The target is a HicB family protein from Bacteroidota; the sequence shown may be one domain of it.

Target sequence: MNTLTYKGYIGSVNFSEKDNVFFGKIEGINGLVNFEGESVKELTAAFHEAVDDYLAYCEEEGIKPLKSFSGSLNVRISPEIHSRIALLAKQAGVSINAFIKQALEKQIASML

Starting antibody, heavy then light variable domain, each numbered sequentially: VH: QVQLQESGAELMKPGASVKLSCKTSGYELQDYKHEWLKQRPGHGLEWVGEIFPVFDKIKYNEKFKGRATFTADTSSNMAYMQLSSLTTEDSAIYYCARIEPFRYRGDYYWGQGTSVTVSS VL: DIVMTQSPSSLSVSAGEKVTLSCKSSQSLYSEHFKQDGLAWYQQKPGQAPKLLIYGASKRHSGVPDRFTGSGSGTDFTLTISSVQAEDLAVYYCQNTRKYPYTFGAGTKLELK

The predicted pose of the binder on its target:
Amino acid sequence: MNTLTYKGYIGSVNFSEKDNVFFGKIEGINGLVNFEGESVKELTAAFHEAVDDYLAYCEEEGIKPLKSFSGSLNVRISPEIHSRIALLAKQAGVSINAFIKQALEKQIASML
Amino acid sequence: QVQLQESGAELMKPGASVKLSCKTSGYELQDYKHEWLKQRPGHGLEWVGEIFPVFDKIKYNEKFKGRATFTADTSSNMAYMQLSSLTTEDSAIYYCARIEPFRYRGDYYWGQGTSVTVSS
Amino acid sequence: DIVMTQSPSSLSVSAGEKVTLSCKSSQSLYSEHFKQDGLAWYQQKPGQAPKLLIYGASKRHSGVPDRFTGSGSGTDFTLTISSVQAEDLAVYYCQNTRKYPYTFGAGTKLELK
Repeated sequence: MNTLTYKGYIGSVNFSEKDNVFFGKIEGINGLVNFEGESVKELTAAFHEAVDDYLAYCEEEGIKPLKSFSGSLNVRISPEIHSRIALLAKQAGVSINAFIKQALEKQIASML
Repeated sequence: QVQLQESGAELMKPGASVKLSCKTSGYELQDYKHEWLKQRPGHGLEWVGEIFPVFDKIKYNEKFKGRATFTADTSSNMAYMQLSSLTTEDSAIYYCARIEPFRYRGDYYWGQGTSVTVSS
Repeated sequence: DIVMTQSPSSLSVSAGEKVTLSCKSSQSLYSEHFKQDGLAWYQQKPGQAPKLLIYGASKRHSGVPDRFTGSGSGTDFTLTISSVQAEDLAVYYCQNTRKYPYTFGAGTKLELK
């Protein structure tokens, strides 16, 4: 998956055969902001403009901008894993959320 | 594909209310700003107002404030405009359109228009 | 409300001619915040919904032919069609997209001789 990043927003990169253009949307904002271009340079410029226009619109309207990634997500895990992390979190004196967060941070660090 | 399908023609009497619908597909209705426009023969286009569901923002042209009401049903991808206290001057084609919410733009999509006729 | 004044009200031209349509606003449409003018041009053919041609005064909407050019800033705007074709016969509207309410001009009807 090819993406663009600007001011903390992540944009997807796709090609439309029908319209013969590159296009994308800002990820994590349910397709709220879209952009397109006929070249990588145009697409990148369009993405930057889309983000800047969105932020300016939010400022003018007095609304809090949505974020590409809120830091919240839903995962489905087995009952066995769920019970084990609940027990281990209790033994460690932390919430299940804190336990999962630490595990994710450790996994990310090991892969970098 | 992005599509906006508007409801069928309406024949109304003065003083009545009409509710026009705009069925959207190919996208999530709540994520986009939609506007309603009025076009009378000989009078061009008038902006009635807009709704942006994700932000709970609705704006009306003052000319229609108090008579026009916009709603959206995101579970059915339906946008609605209700217009009350109809007069013969409300006889027009009404469009729903999806616009980009920001000043720079790529894609605007329009419905096919709904004809409303108000006669005594 | 910002009044949008279009001229001429109608225009008859031959195929291949260059045409210039005028749109003037009663207030500046320039946005310091967006660094552009809030002005759009639409084409409407008989029995059809309007189609967006130009936004931001000068930016061509996707799929709009190169012969359509938007220009101008502030209060004075122009749509130019460099070589008119038969399919360009329509009514052209400008719209204030800078401030609510987003008012339209009365339109310019383009006809072929």

Every structure and every verdict on binding here is computed, read from a modelled interface and its score, and none has been measured.

## Mutant 1: heavy K57->H

Is it true that swapping heavy K57 to histidine would leave binding to the target unaffected? K57 sits in the second heavy-chain CDR loop (CDR-H2). The model cannot place the starting antibody on the target with any assurance, so what this lysine touches is unknown.

Yes, predicted binding is essentially unaffected, and the parent sequence keeps K57. The mutant has no trustworthy placement either, so the contacts offer no explanation.

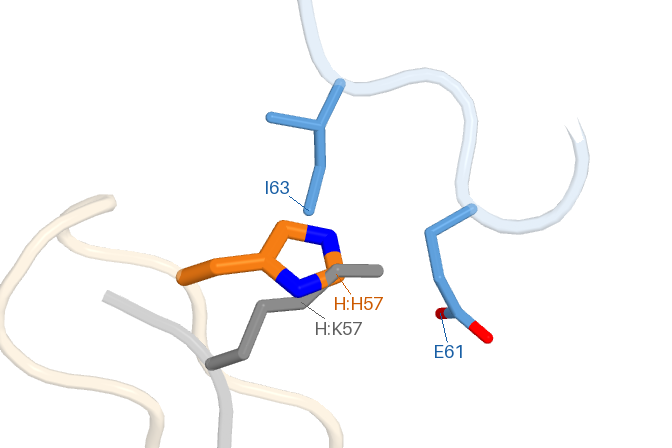
Heavy K57->H in close-up, with the old side chain in gray, the new one in orange and target residues E61 and I63 in blue. Only one of the repeated predictions is pictured each time, with dashes for its possible hydrogen bonds; the text counts only contacts that most of the models share.

## Mutant 2: heavy F102->G

Does swapping heavy F102 to glycine strengthen how the binder holds onto the target? F102 is in the third heavy-chain loop, CDR-H3. It is a large aromatic residue, and glycine has no side chain at all. The parent's contacts are still unresolved.

No, predicted binding stays roughly where it was, and F102 remains. With neither antibody reliably placed, this result says little about what the phenylalanine is worth.

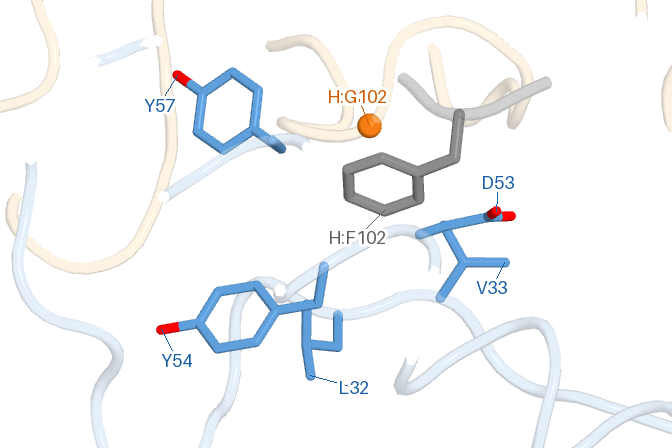
Heavy F102->G in close-up, with target residues L32, V33, D53, Y54 and Y57.

## Mutant 3: heavy D31->N

Would the heavy D31->N variant hurt the binder's grip on the target? D31 lies in the first heavy-chain loop, CDR-H1, and its contacts in the parent are as uncertain as the others. The swap keeps the size nearly constant and removes a negative charge.

No, it is predicted to improve the grip, and by a large margin. N31 joins the parent sequence. The model now settles on a placement in which the N31 side chain hydrogen-bonds to the backbone of target N30 and packs against target L32. A likely reason is that a neutral amide suits this spot better than a charged acid.

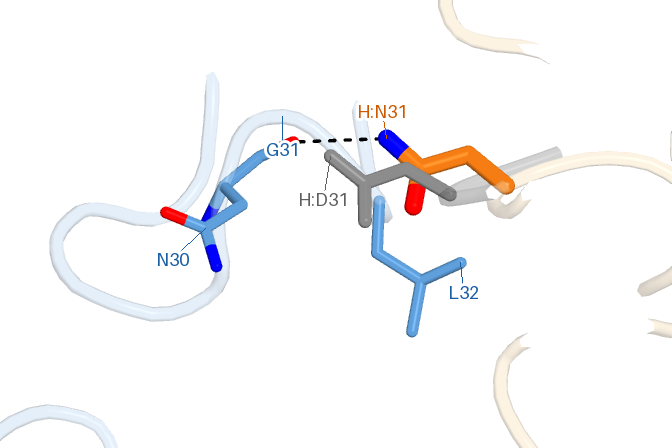
Heavy D31->N in close-up, with target residues N30, G31 and L32.

## Mutant 4: heavy R103->S/R105->K

Does the double swap R103->S/R105->K compromise recognition of the target? Both arginines are in CDR-H3. In the parent, each forms salt bridges with target E49 and D53; R103 also packs on D53, and R105 on E49.

No, recognition is predicted to be unaffected, and both arginines stay in the parent sequence. Yet neither S103 nor K105 keeps a lasting contact with the target. Losing so many charged contacts at no visible cost is something the contacts don't explain.

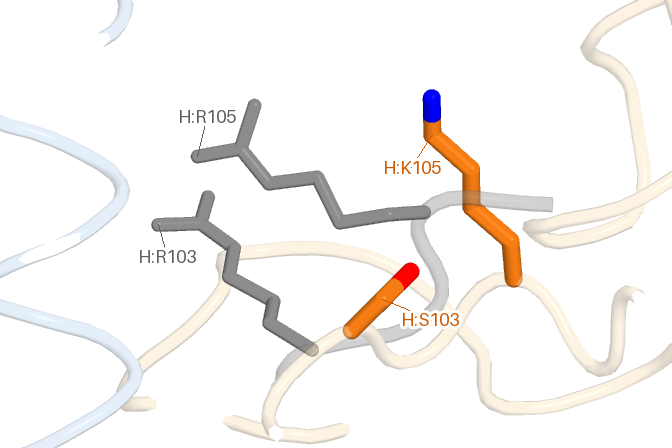
Heavy R103->S/R105->K in close-up, with the old binder laid onto the new pose and no target residue near enough to be drawn.

## Mutant 5: heavy F55->L

Is it true that swapping heavy F55 to leucine would leave binding to the target unaffected? F55, in CDR-H2, packs against target L32, I63 and L66, a greasy patch. Leucine is also greasy, but smaller and without a ring.

No, predicted binding would drop, and drastically. The parent sequence keeps F55. The model no longer finds a dependable placement, so there are no new contacts to compare. Leucine probably fills too little of the space that the phenylalanine ring occupies.

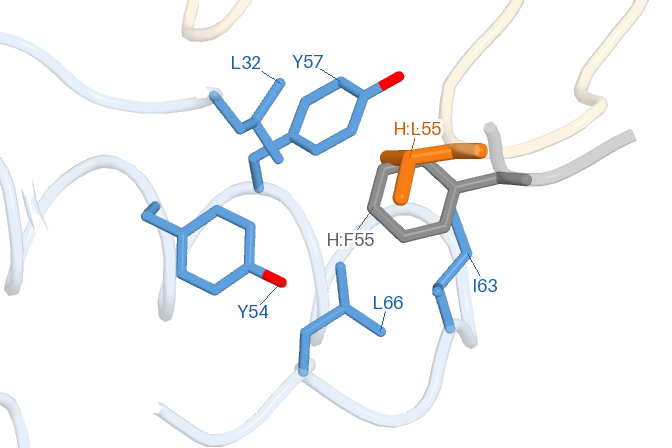
Heavy F55->L in close-up, with target residues L32, Y54, Y57, I63 and L66.

## Mutant 6: heavy K57->R/P101->I

Does the pair K57->R/P101->I strengthen how the binder holds onto the target? K57 now has known contacts: its side chain hydrogen-bonds to the backbone of target E61 and packs on target I63. P101, in CDR-H3, only grazes target Y57.

No, predicted binding gets weaker, and neither swap is kept. R57 retains the old contacts and adds a salt bridge to E61, while I101 lightly touches target L32 and Y57. Light F34 also gains packing on target E60. Elsewhere, though, heavy K59 loses its own salt bridge to E61, and heavy F102 loses its packing on L32. Perhaps R57 merely takes over a charge that K59 was already pairing with, but the two swaps can't be judged separately.

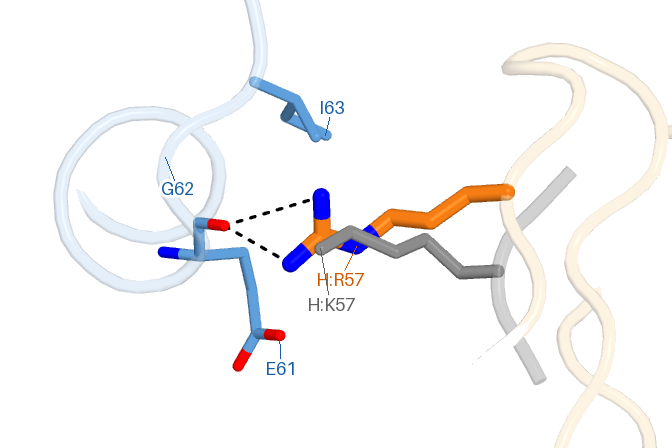
Heavy K57->R in close-up, with target residues E61, G62 and I63.

## Mutant 7: light S31->H

Would the light S31->H variant hurt the binder's grip on the target? S31 is in the first light-chain loop, CDR-L1, and has no lasting contact with the target.

No, it is predicted to improve the grip clearly, and H31 joins the parent sequence. H31 hydrogen-bonds to target E60. Its neighbor light H33 now packs on target D52 and hydrogen-bonds to target D53. The likely gain is reach: histidine is a larger polar side chain facing an acidic stretch of the target.

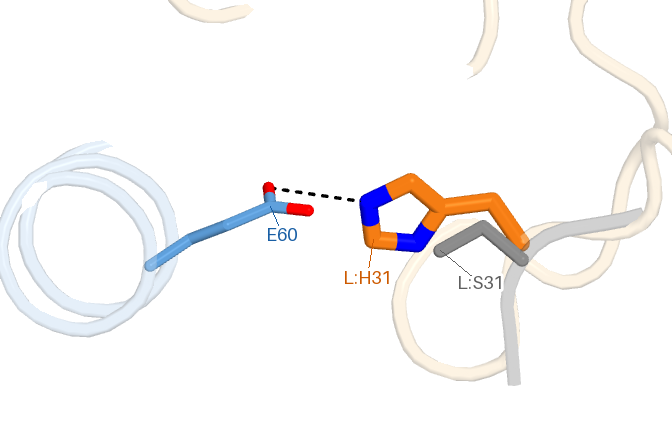
Light S31->H in close-up, with target residue E60.

## Mutant 8: heavy N31->Y

Does swapping heavy N31 to tyrosine compromise recognition of the target? This is the CDR-H1 asparagine adopted earlier, whose side chain bonds to the backbone of target N30 and packs on target L32.

Yes, recognition is predicted to be compromised, and N31 stays. Y31 still packs on L32, adds packing on N30, and hydrogen-bonds to N30, though no longer to its backbone. Tyrosine's extra bulk may simply fit less well here.

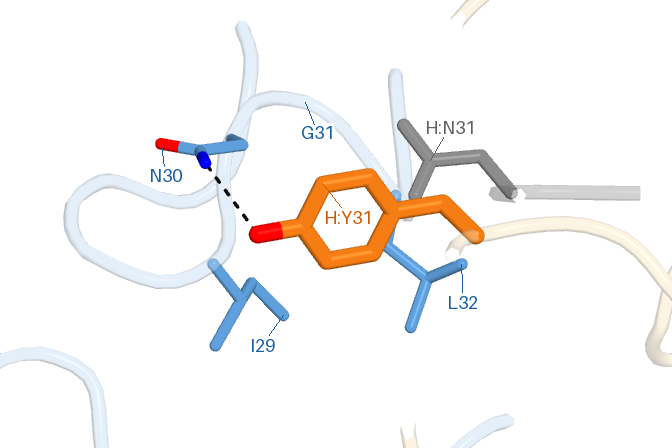
Heavy N31->Y in close-up, with target residues I29, N30, G31 and L32.

## Mutant 9: heavy F102->L/light R98->Y

Is it true that heavy F102->L with light R98->Y would leave binding to the target unaffected? Heavy F102 packs on target L32, V33, Y54 and Y57. Light R98, in the third light-chain loop (CDR-L3), forms a salt bridge with target E60.

No, predicted binding would drop severely, so the parent sequence is unchanged. L102 still packs on V33, Y54 and Y57 but loses L32, and Y98 has no lasting contact. A smaller greasy residue and a lost positive charge could each be costly; this mutant can't say which matters more.

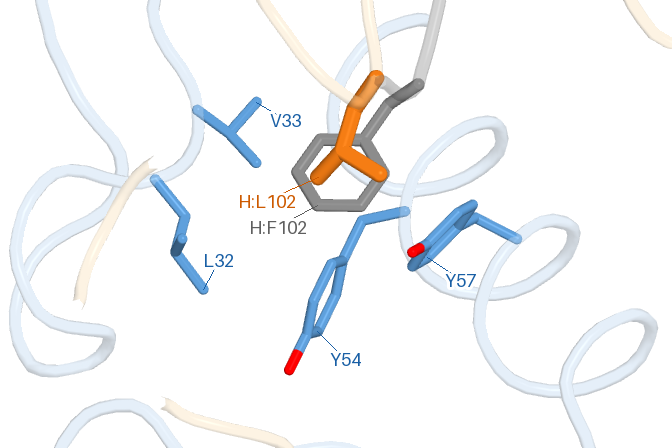
Heavy F102->L in close-up, with target residues L32, V33, Y54 and Y57.

## Mutant 10: heavy R103->D

Does swapping heavy R103 to aspartate strengthen how the binder holds onto the target? In the current parent, R103 packs on target D53. The swap reverses its charge.

No, predicted binding stays about level, and R103 remains. D103 makes only a glancing contact with D53. Since even a reversed charge changes so little, R103 probably contributes little to the predicted binding.

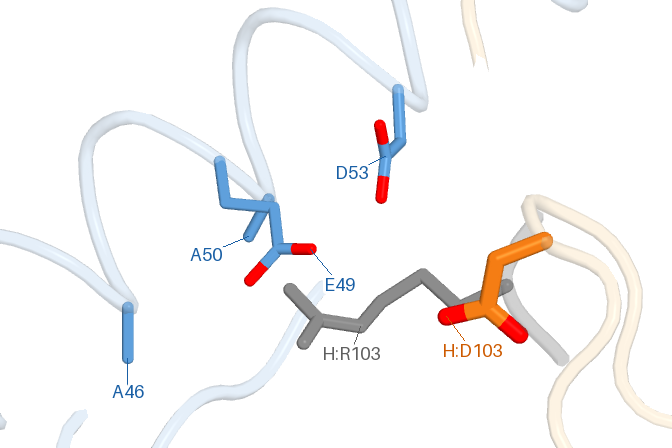
Heavy R103->D in close-up, with target residues A46, E49, A50 and D53.

## Mutant 11: light Y100->R

Would the light Y100->R variant hurt the binder's grip on the target? Y100, in CDR-L3, just brushes target E61, an acidic residue that already has a salt bridge to heavy K59.

Yes, it is predicted to weaken binding, and Y100 stays. R100 does form a salt bridge with E61, but K59 loses the one it had. The likely lesson is that a second positive charge displaces the first instead of adding to it.

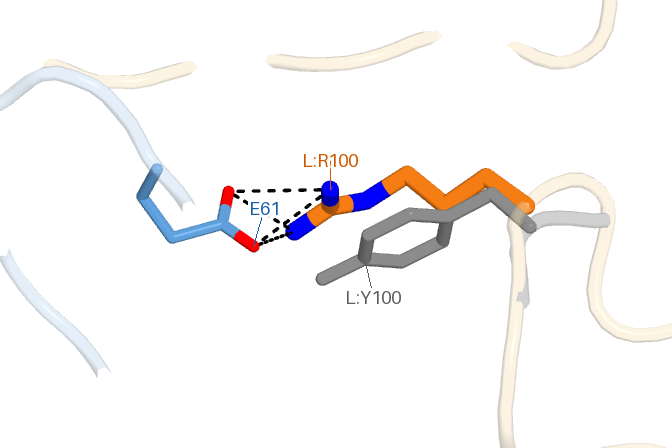
Light Y100->R in close-up, with target residue E61.

## Mutant 12: heavy K59->S/F102->A

Does the pair K59->S/F102->A compromise recognition of the target? K59, in CDR-H2, holds the salt bridge to target E61. F102 packs on target L32, V33, Y54 and Y57.

Yes, recognition is predicted to be badly compromised, and both residues stay. Neither S59 nor A102 has a lasting contact, and the whole binder shifts on the target. Heavy K57 picks up a salt bridge to E61 but gives up I63, while heavy P101 packs on Y57. The mutant loses a charge and a large aromatic side chain together, so the damage can't be divided between them.

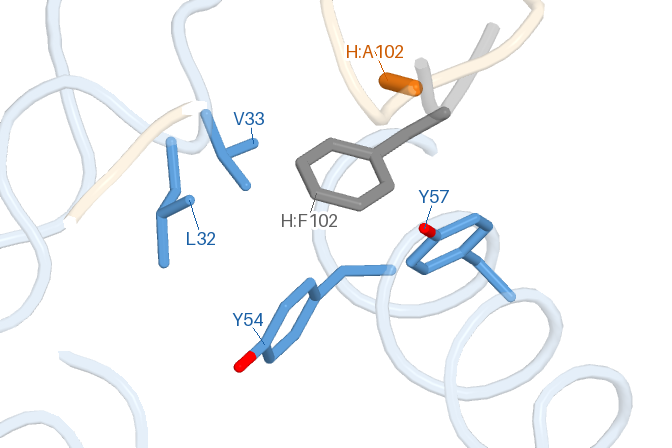
Heavy F102->A in close-up, with target residues L32, V33, Y54 and Y57.

## Mutant 13: heavy R103->S

Is it true that swapping heavy R103 to serine would leave binding to the target unaffected? This is the CDR-H3 arginine that packs on target D53.

Yes, predicted binding is essentially unaffected, and R103 remains. S103 only skims D53. Heavy R105 gains a salt bridge to target E49, and light H33 a hydrogen bond to the backbone of target D52. These may offset the loss, or the arginine may have mattered little to begin with.

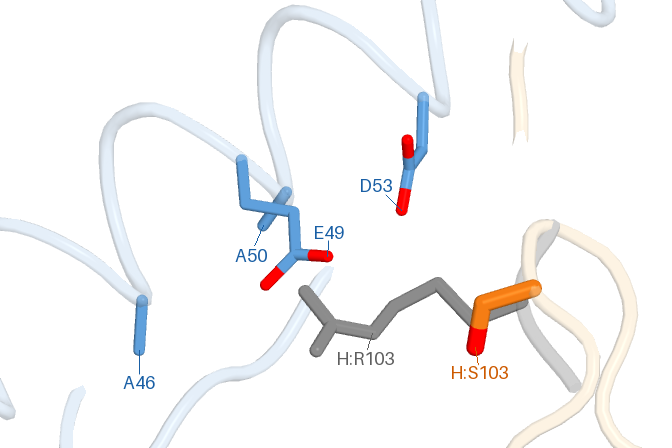
Heavy R103->S in close-up, with target residues A46, E49, A50 and D53.

## Mutant 14: heavy F52->V/F102->I

Does the pair F52->V/F102->I strengthen how the binder holds onto the target? F52, in CDR-H2, packs on target L32 and Y57. F102 covers L32 too, along with V33, Y54 and Y57.

No, predicted binding gets far weaker, and both phenylalanines stay. The model loses any reliable placement. Both replacements are greasy but smaller and not aromatic, which probably leaves the target's greasy surface poorly covered. Which swap does more harm is unknown.

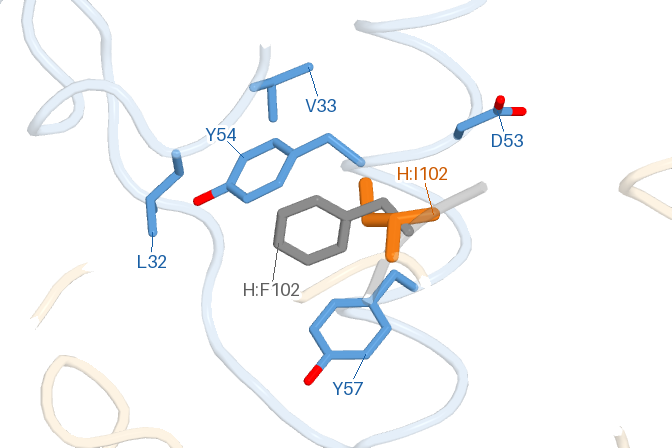
Heavy F102->I in close-up, with target residues L32, V33, D53, Y54 and Y57.

## Mutant 15: heavy N31->E/V54->M

Would the heavy N31->E/V54->M variant hurt the binder's grip on the target? N31 bonds to the backbone of target N30 and packs on target L32. V54, in CDR-H2, also packs on L32.

Yes, it is predicted to weaken binding greatly, so the parent sequence is unchanged. E31 packs on N30 alone, whereas M54 reaches N30, L32 and L66, and light H33 packs on target D53. As M54 gains contacts, the acid at position 31 is the likelier culprit, though the pair doesn't prove it.

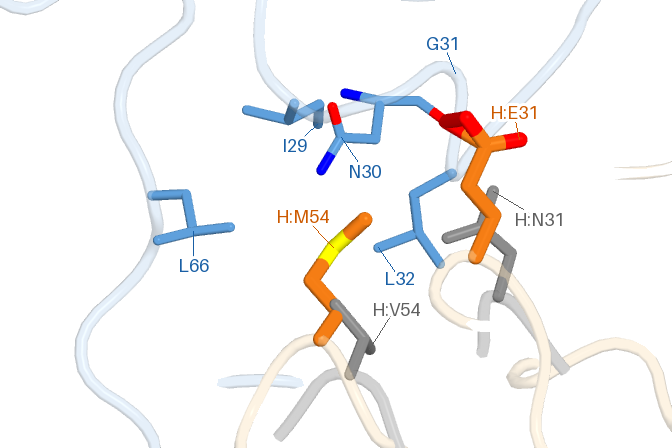
Heavy N31->E/V54->M in close-up, with target residues I29, N30, G31, L32 and L66.

## Mutant 16: heavy K57->H/light K99->Y

Does heavy K57->H with light K99->Y compromise recognition of the target? Heavy K57 bonds to the backbone of target E61 and packs on target I63. Light K99, in CDR-L3, has no lasting contact.

No, recognition is predicted to improve clearly, and both swaps join the parent sequence. H57 gives up the hydrogen bond but packs on both E61 and I63. Y99 still touches nothing steadily, yet its neighbor light Y100 now packs on and hydrogen-bonds to E61, and light H33 packs on D53. The better contacts with E61 may explain the gain, but how much each swap contributes is unresolved.

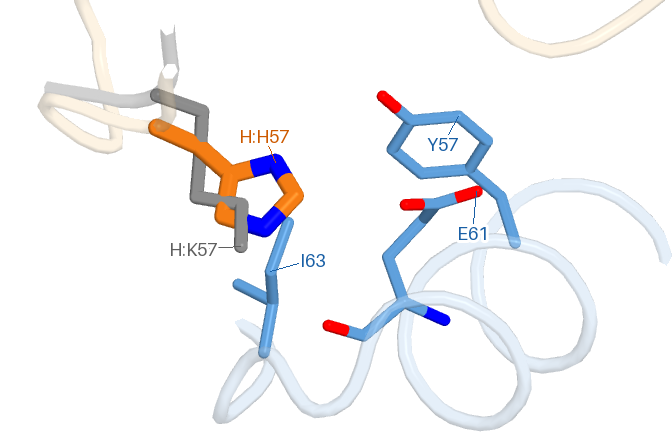
Heavy K57->H in close-up, with target residues Y57, E61 and I63.

## Mutant 17: heavy F55->Y/light R98->K

Is it true that heavy F55->Y with light R98->K would leave binding to the target unaffected? Heavy F55 packs on target L32, Y54, I63 and L66. Light R98 holds the salt bridge to target E60. Both swaps look conservative: one adds a hydroxyl, the other keeps the positive charge.

No, predicted binding would drop steeply, and neither swap is kept. No dependable placement survives. A polar hydroxyl may sit badly against the greasy patch, but the lysine could share the blame.

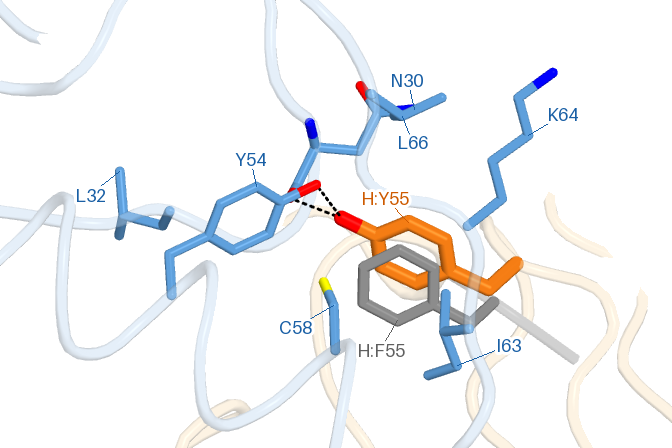
Heavy F55->Y in close-up, with target residues N30, L32, Y54, C58, I63, K64 and L66.

## What this target wants from a binder

The best design overall is the parent sequence as it now stands, carrying heavy D31->N and K57->H with light S31->H and K99->Y. It is predicted to bind far better than the starting antibody, through an interface modelled with moderate confidence.

Final antibody, heavy then light variable domain: VH: QVQLQESGAELMKPGASVKLSCKTSGYELQNYKHEWLKQRPGHGLEWVGEIFPVFDHIKYNEKFKGRATFTADTSSNMAYMQLSSLTTEDSAIYYCARIEPFRYRGDYYWGQGTSVTVSS VL: DIVMTQSPSSLSVSAGEKVTLSCKSSQSLYHEHFKQDGLAWYQQKPGQAPKLLIYGASKRHSGVPDRFTGSGSGTDFTLTISSVQAEDLAVYYCQNTRYYPYTFGAGTKLELK

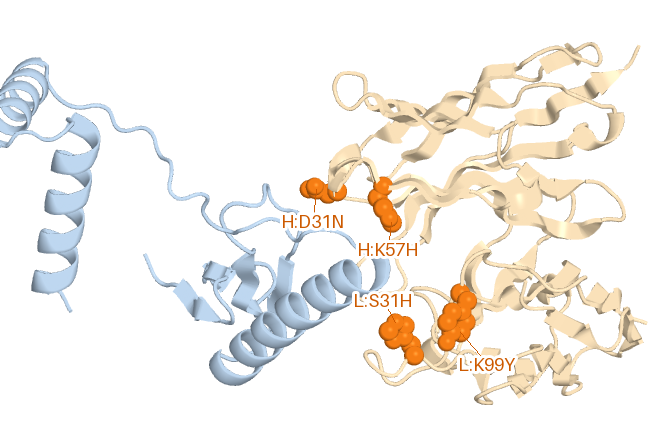
The whole final complex, with the target in pale blue, the binder in pale orange and the side chains that differ from the start as orange spheres.

The predictions favor aromatic heavy-chain residues over the target's greasy surface around L32, Y54, Y57, I63 and L66. F55 has the strongest case: leucine alone ruins the predicted binding, and tyrosine fails too, though alongside another swap. F102 and F52 also look worth keeping as phenylalanine, but once the binder has a settled placement, they are changed only in pairs.

At heavy position 31, beside target N30, they favor a small, neutral, polar asparagine. Aspartate and tyrosine both score worse, as does glutamate in a pair.

Facing target E60 and E61, they favor a few well-spread partners: light H31, R98 and Y100 with heavy K59. Adding another arginine near E61 is best avoided, since both mutants that do so cost K59 its salt bridge and are predicted to bind less well. Heavy R103 is the tolerant position, where serine and aspartate are each predicted to do about as well, so it is a reasonable place to make changes for other reasons.